# Side-chain changes in a minibinder against a bacterial DUF7831 protein

An aspartate on one of the target's helices stood out at this site, with two binder lysines paired to it and a mostly hydrophobic stretch running alongside. The target was a bacterial DUF7831 domain-containing protein, and the binder was a 75-residue minibinder. All structures and binding effects here were inferred by computation, not observed in experiments.

Target sequence: MERIITEEYLIENPTHIFVFGDNLLRKGKKGASELRDLPNVLGFITKKYPNYKDSSYYHPEEYKTVFENEFDMLTAMIQVKHDNIFLISKLGSGLANKYGIWEKIICNRLKELIEVDNVEFLFDFEN

Starting binder: MKIELEIDDKTLTLKATVKNKKEKMEVLELFFKLVEEFAKGKKNATIEIYIEDSSGKFKLTVNPGNQTVKGKVVK

Predicted complex (target, then binder):
């Protein structure tokens, strides 16, 4: 089951941090990124540009370094910010998954966070 | 690892060169701890870190006053 995070929820829960799939330009407000301007959100890069051209989507081989930088940032924040709860959306599952980055890179790495007590997943891992 | 710190009135900049994942995580954890301490006093400051390793250069920018974190790969 996927949870939908609203602006009202984030305003009422300032210690919860919503983690959403983003692009390198940090632009656009479609879907989850419509909450981009709130203080308790965190963008996780899953595509290059905010458009729908094929060139905006990562292939797994080029995404690995980008992902590792983003994942290292996220896990360092989780480790330090004990008083915050990180609400992780299904990063790279929508249009950003055009070339399979969810299955090939993102899913297994996010599973490493399952038992971390200040992390909540907004989706179910499908086996 | 090599770490440099630059401070001006509005920006705190950390520049780190790391050899491996362990050093990278130590630097990132240090960075986020500094961000937490600065959030107590400098709500208008920008805090940034550049991390360079064998694969390239990565920049994080944080505004402690509103907990905004933005990262990007830097050429």
């Amino acid at each position: 089951m996927e949870r939908i995070i609203t602006e009202e929820y984030l305003i009422e829960n300032p210690t919860h941090i919503f983690v959403f799939g983003d692009n390198l330009l940090r632009k656009g407000k479609k879907g989850a990124s419509e909450l981009r301007d709130l203080p308790n959100v965190l963008g996780f890069i899953t595509k290059k540009y905010p458009n729908y051209k094929d060139s905006s989507y990562y292939h797994p081989e080029e995404y690995k370094t980008v992902f590792e930088n983003e994942f290292d940032m996220l896990t360092a924040m989780i480790q330090v910010k004990h008083d915050n709860i990180f609400l992780i959306s299904k990063l790279g599952s929508g249009l950003a998954n055009k070339y399979g980055i969810w299955e090939k890179i993102i899913c297994n790495r996010l599973k490493e966070l399952i038992e971390v007590d200040n992390v909540e997943f907004l989706f179910d891992f499908e086996n | 690892m090599k770490i440099e710190l630059e401070i001006d009135d509005k920006t705190l900049t950390l520049k780190a060169t790391v050899k491996n994942k362990k050093e990278k995580m130590e630097v990132l954890e240090l960075f986020f701890k500094l961000v937490e301490e600065f959030a107590k006093g400098k709500k208008n400051a920008t805090i940034e870190i550049y991390i360079e390793d064998s694969s390239g250069k990565f920049k994080l920018t944080v505004n402690p006053g509103n907990q905004t974190v933005k990262g990007k790969v830097v050429k």

That aspartate was target D72, and the lysines were binder K21 and K24. The rest of the binder's first helix lay along target M73, A76, M77, Q79 and V80, while its last two strands reached target N69, M73, M77, L42 and R26. Each mutant was built on the running best and compared with it.

## K21E, M25A and E29L

Applied to this binder, K21E, M25A and E29L were predicted to be strongly detrimental to binding. No reliable pose emerged. Binder K21 had formed a salt bridge with target D72, M25 had rested on D72 and A76, and E29 on Q79 and V80. Putting a carboxylate beside D72 was the obvious suspect, but the three helix mutations were not separated.

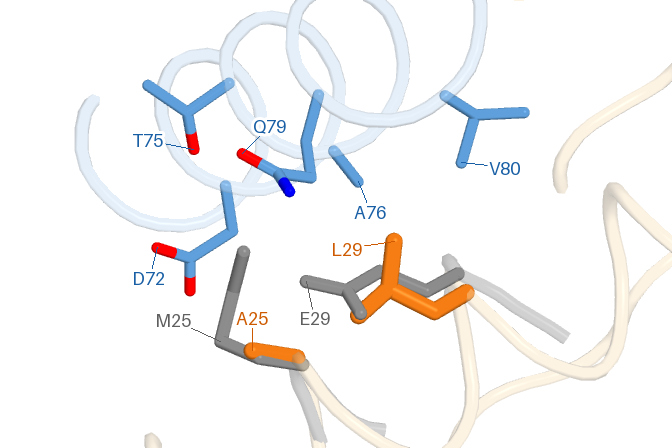
E29L and M25A laid onto the earlier pose near target D72, A76, Q79 and V80, with old side chains gray, new ones orange and target residues blue. Each close-up shows one of several predicted models, with close polar atoms joined by dashes; only those that persist from model to model count as bonds in the text.

## K24E

Computed against the running best, K24E was strongly negative for binding. Binder K24 had hydrogen-bonded to target N69 and made a salt bridge with D72, whereas the mutant could not be placed with confidence. The charge reversal probably turned attraction to D72 into repulsion.

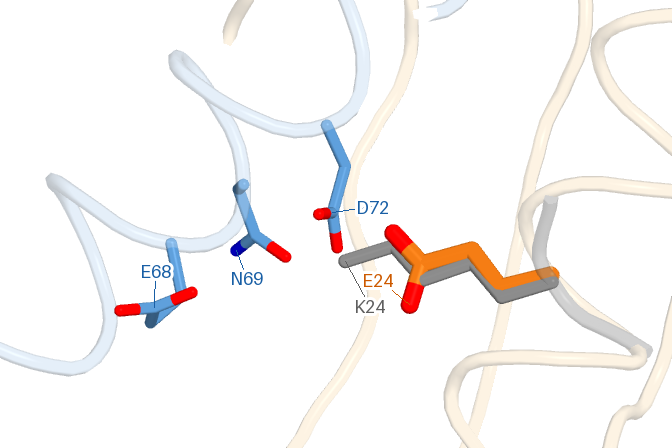
K24E laid onto the earlier pose beside target E68, N69 and D72.

## L28E

Here's what L28E did: it sharply lowered predicted affinity. Binder L28 had sat against target D72 and A76, and again no dependable pose remained. A glutamate there would likely have to shed water next to another acid, which is costly.

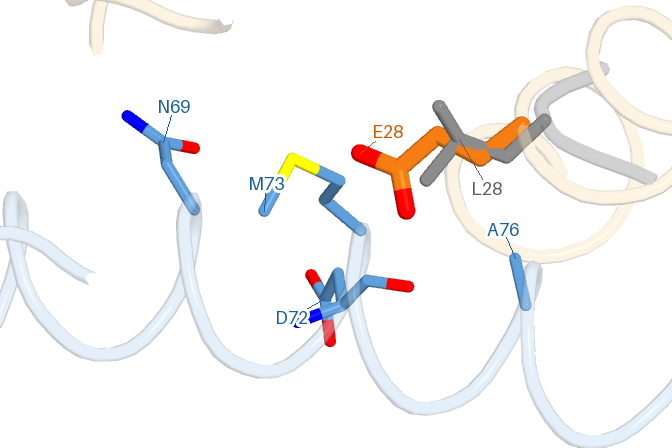
L28E superimposed on the earlier pose among target N69, D72, M73 and A76.

## M25L, F58H and Q67D

Together, M25L, F58H and Q67D were predicted to be detrimental to binding. Binder L25 kept the contact with target D72 but no longer reached A76. H58 touched target N69 as the phenylalanine had, and D67, in a binder loop, gained a salt bridge with target K81.

Binder K21 also paired with target E68 but stopped packing on D72, and F32 lost target M73. The lost packing may have outweighed the new charge pairs.

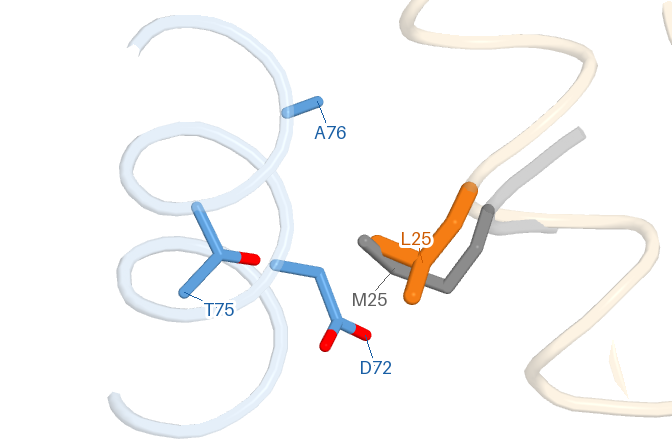
M25L beside target D72, T75 and A76.

## F32W and E36D

The computed outcome for F32W with E36D was roughly flat. Binder W32 covered the same target residues as the phenylalanine (M73, A76, M77 and V80) and hydrogen-bonded to the M73 backbone. Binder E36 had only grazed V80 and K81, while D36 formed a salt bridge with K81. The patch apparently had room for a larger ring, but the added polar contacts brought no net gain.

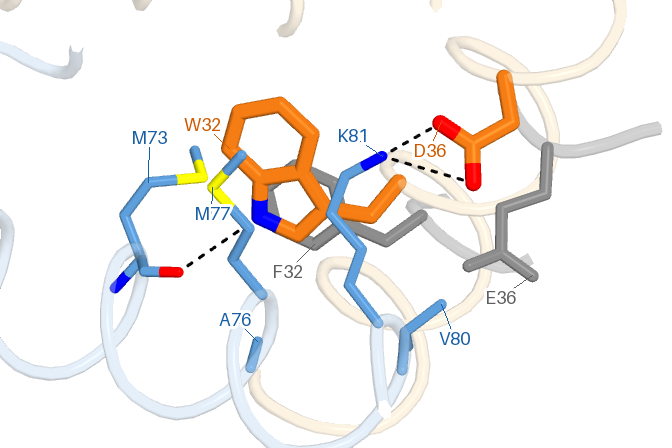
F32W and E36D against target M73, A76, M77, V80 and K81.

## K21Q

K21Q cut predicted affinity steeply, leaving no convincing pose. Glutamine removed a like-charge approach to target R109, but also the salt bridge with target D72. As the only mutation, it suggested that the lysine's charge was worth far more than that repulsion cost.

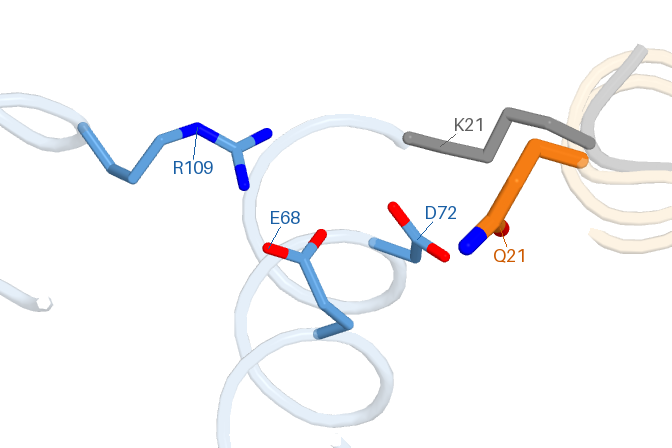
K21Q laid onto the earlier pose near target E68, D72 and R109.

## F58M and N66G

F58M with N66G was predicted to be very harmful to binding, and the pose became uncertain. Binder F58, on the fourth strand, had leaned on target N69, and loop residue N66 had only brushed target P39. Those modest contacts did not explain so large a drop, though glycine might have loosened the loop.

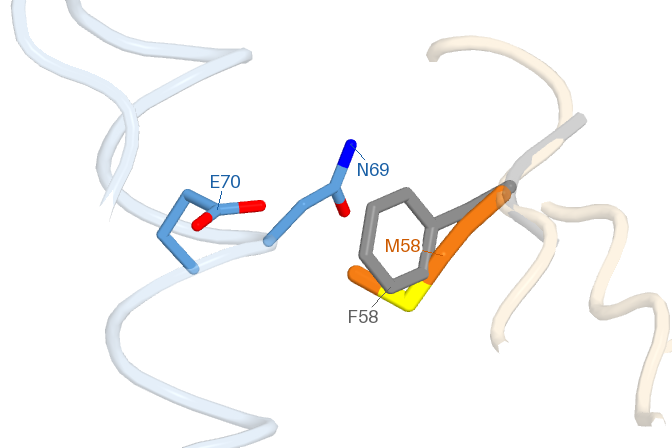
F58M overlaid on the earlier pose next to target N69 and E70.

## E29K and F58K

Against the running best, E29K with F58K computed as about even. Binder K29 kept the contacts with target Q79 and V80, added A76 and hydrogen-bonded to Q79. K58 lost steady contact with the target. A gain at one position may have offset a loss at the other, or neither mattered much.

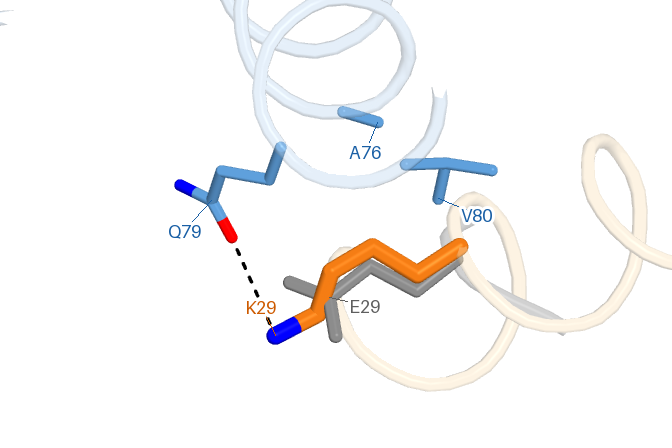
E29K beside target A76, Q79 and V80.

## E29I and T68H

E29I with T68H greatly raised predicted affinity, and this mutant became the running best. Binder I29 extended the glutamate's contacts with target Q79 and V80 to include A76, placing a branched hydrocarbon on a largely nonpolar surface.

In the binder loop, T68 had made no lasting contact. H68 lay against target P39 and hydrogen-bonded to the backbone of L38 and P39. Binder K21 also picked up target E68, and N66 settled on P39. Both mutations made chemical sense, so neither could take sole credit.

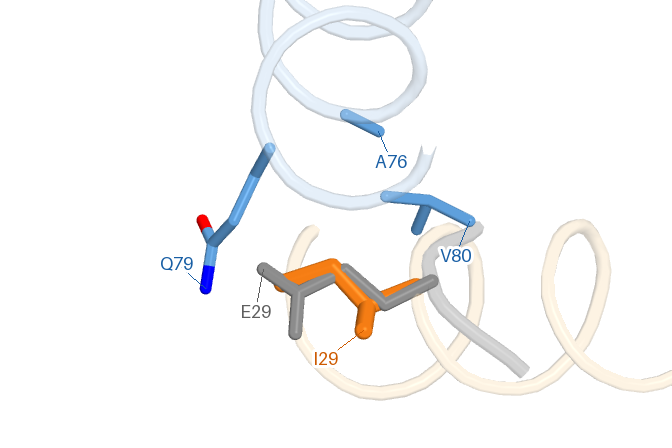
E29I against target A76, Q79 and V80.

## L28F

Applied to the new running best, L28F was predicted to be strongly detrimental. Binder F28 touched target D72 and A76 just as leucine had, but K21 lost its packing on D72. The rigid ring may have fitted poorly between the helices. With L28E, this suggested that both shape and nonpolar character mattered here.

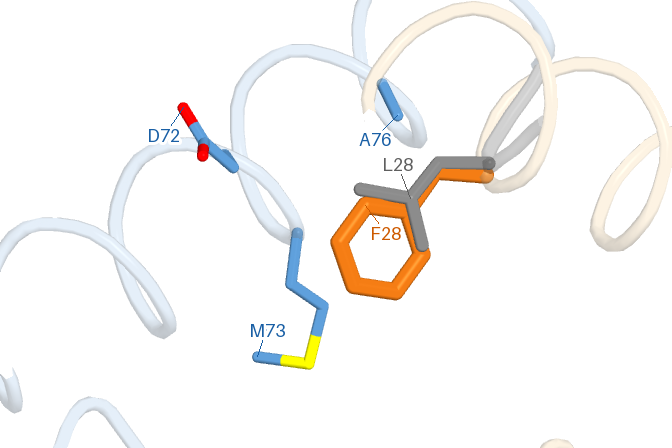
L28F beside target D72, M73 and A76.

## Y50F, F58M and H68T

The computed outcome for Y50F, F58M and H68T was negative for binding. Binder position 50 stayed off the interface, and M58 still touched target N69. Returning to T68 erased the histidine's contacts with target L38 and P39, and binder G71 lost its backbone hydrogen bond to target R26. Losing the histidine was the likeliest cause, though it was not tested alone.

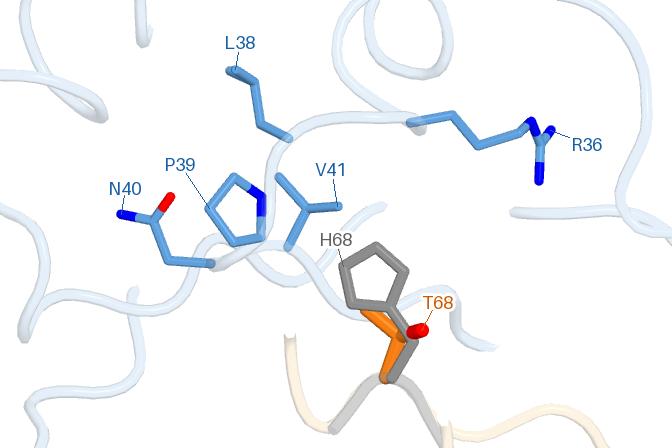
H68T near target L38, P39, N40 and V41.

## K21L and E36S

K21L with E36S sharply reduced predicted affinity and left no trustworthy pose. Binder K21 had been bridging target E68 and D72, and E36 had rested on target V80. Leucine cannot pair with acids, so the result echoed K21Q, although E36S may have contributed.

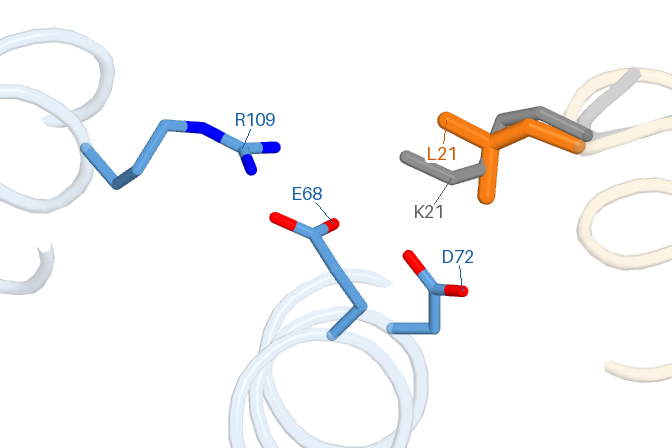
K21L laid onto the earlier pose near target E68, D72 and R109.

## V69I

V69I was predicted to be detrimental to binding. On the binder's last strand, valine had touched target M73 and M77, while isoleucine touched L42 and M77. The backbone hydrogen bond from binder G71 to target R26 also disappeared. One extra methylene may have been enough to nudge the strand out of place.

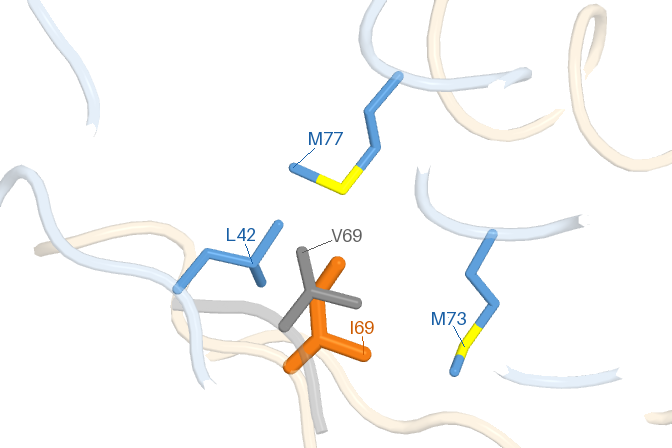
V69I among target L42, M73 and M77.

## G65Q

Computed against the running best, G65Q was positive for binding and was carried forward. Neither residue at this binder loop position made steady contact with the target, and binder E36 actually lost its contact with target V80. The contacts did not explain the gain, though replacing glycine might have stiffened the loop.

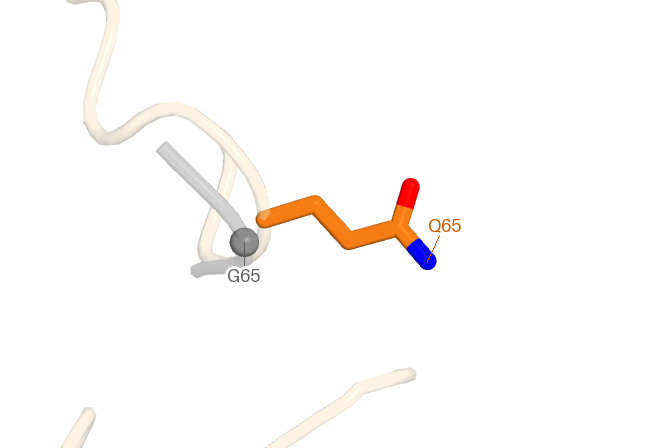
G65Q, with no target residue near enough to be drawn.

## Q67A and G71T

Q67A with G71T raised predicted affinity, and both were kept. Binder Q67 had only skimmed target K81, whereas A67 nestled against target I17 and made a backbone-to-backbone hydrogen bond with P39. The small side chain probably let the loop approach more closely.

Binder T71 retained the backbone bond to target R26, hydrogen-bonded to target E70, and packed against E70 and M73. Threonine suits a strand, and its hydroxyl and methyl matched this mixed surface. Binder V69 also regained target L42, though L28 lost A76 and H68 stopped packing on P39. The two mutations' shares remained unknown.

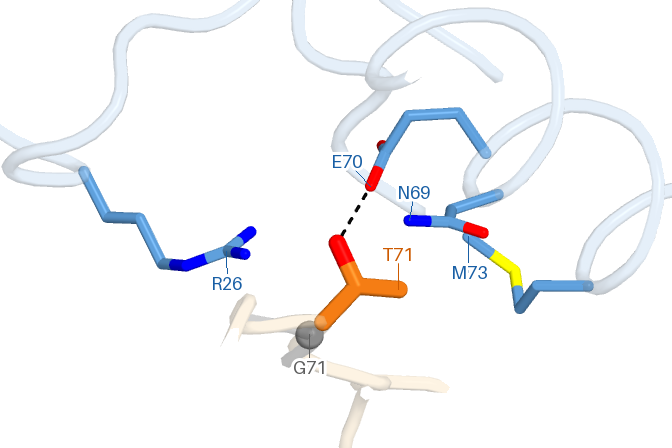
G71T beside target R26, N69, E70 and M73.

## D8G and N66S

D8G with N66S was predicted to be about neutral for binding. Binder position 8, on the first strand, stayed away from the target, and S66 rested on target P39 as asparagine had. Either small polar residue seemed to serve there.

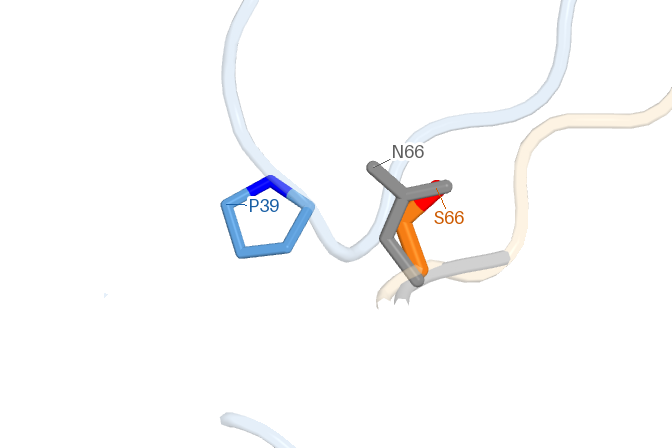
N66S next to target P39.

## I3L, D8G and F58M

The computed outcome for I3L, D8G and F58M was essentially flat. Binder positions 3 and 8 were off the interface, and M58 preserved the contact with target N69. Methionine therefore looked tolerable, which shifted suspicion for the earlier drops toward N66G and H68T, although the backgrounds differed.

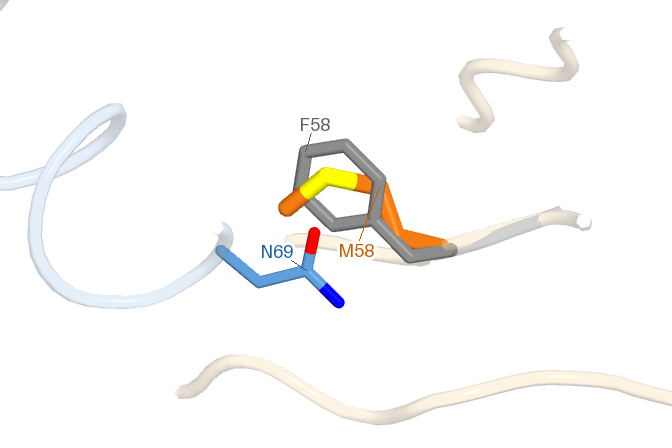
F58M against target N69.

## V35S, K57I and N66S

V35S, K57I and N66S increased predicted affinity, giving a new running best. Binder positions 35 and 57 had no steady target contact before or after, and S66 stayed on target P39. Elsewhere, binder E36 traded target V80 for a salt bridge with K81, T71 added a hydrogen bond to R26, and I29 lost Q79. Since N66S had made little difference alongside D8G, an indirect effect of the other two mutations was plausible but unproven.

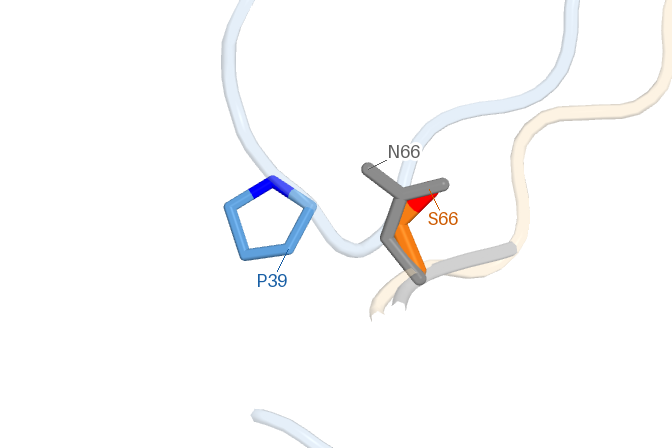
N66S alongside target P39.

## F32V and A67W

Applied together, F32V and A67W were predicted to be strongly detrimental. Binder V32 still touched target A76, M77 and V80, and even M73, but with a much smaller side chain. W67 lay against target M77 and K81, giving up alanine's contact with I17 and its backbone bond to P39.

The binder's last strand suffered too: V69 lost target M77, and T71 lost its backbone bond to R26, although V69 gained one. The tryptophan may have displaced the loop and strand, and the missing ring at 32 may have added to the damage.

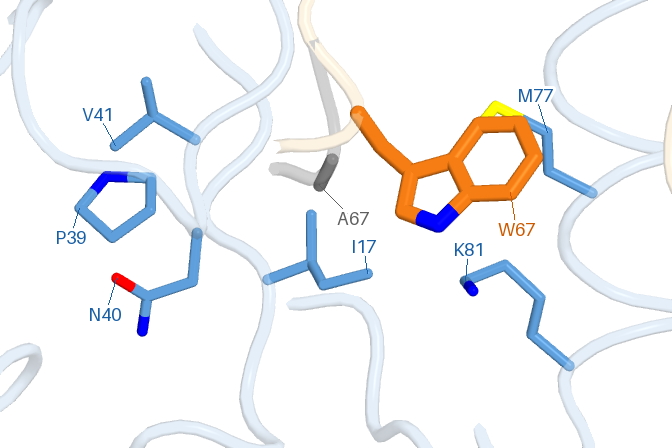
A67W near target I17, P39, N40, V41, M77 and K81.

## What this target wants from a binder

The best design overall carried E29I, V35S, K57I, G65Q, N66S, Q67A, T68H and G71T. It was predicted to bind far better than the starting binder, with a confidently modelled interface.

Final binder: MKIELEIDDKTLTLKATVKNKKEKMEVLILFFKLSEEFAKGKKNATIEIYIEDSSGIFKLTVNPQSAHVKTKVVK

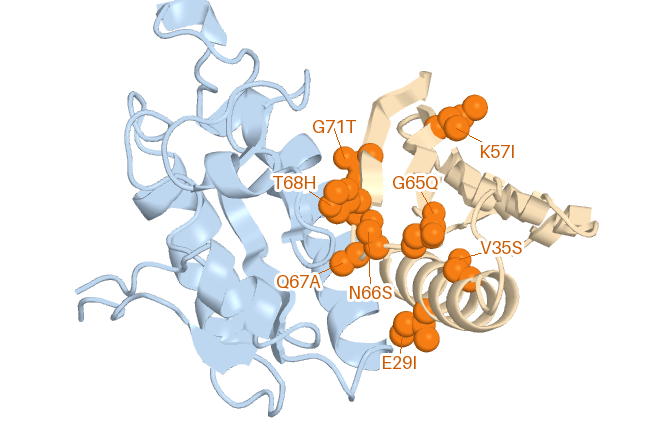
The whole final complex, with the target pale blue, the binder pale orange and side chains that differ from the start as orange spheres.

The predictions favored lysines at binder positions 21 and 24, facing the acidic patch around target D72. Along the same helix, they favored leucine at 28 and nonpolar cover for target A76, M77 and V80, supplied by M25, I29 and an aromatic ring at 32.

In the binder's loop and last strand, they favored close-fitting residues: alanine at 67 against target I17 and P39, histidine at 68 bonding to the target backbone, valine at 69 among L42, M73 and M77, and threonine at 71 between R26 and E70. Several of these arrived in combinations, so their individual value was uncertain. Glutamine at 65 helped without touching the target, and position 58 appeared fairly tolerant.

The predictions argued against removing either lysine's positive charge, placing acids near target D72, and adding bulk at binder 28, 69 and probably 67. Extra salt bridges alone did not reliably improve predicted binding.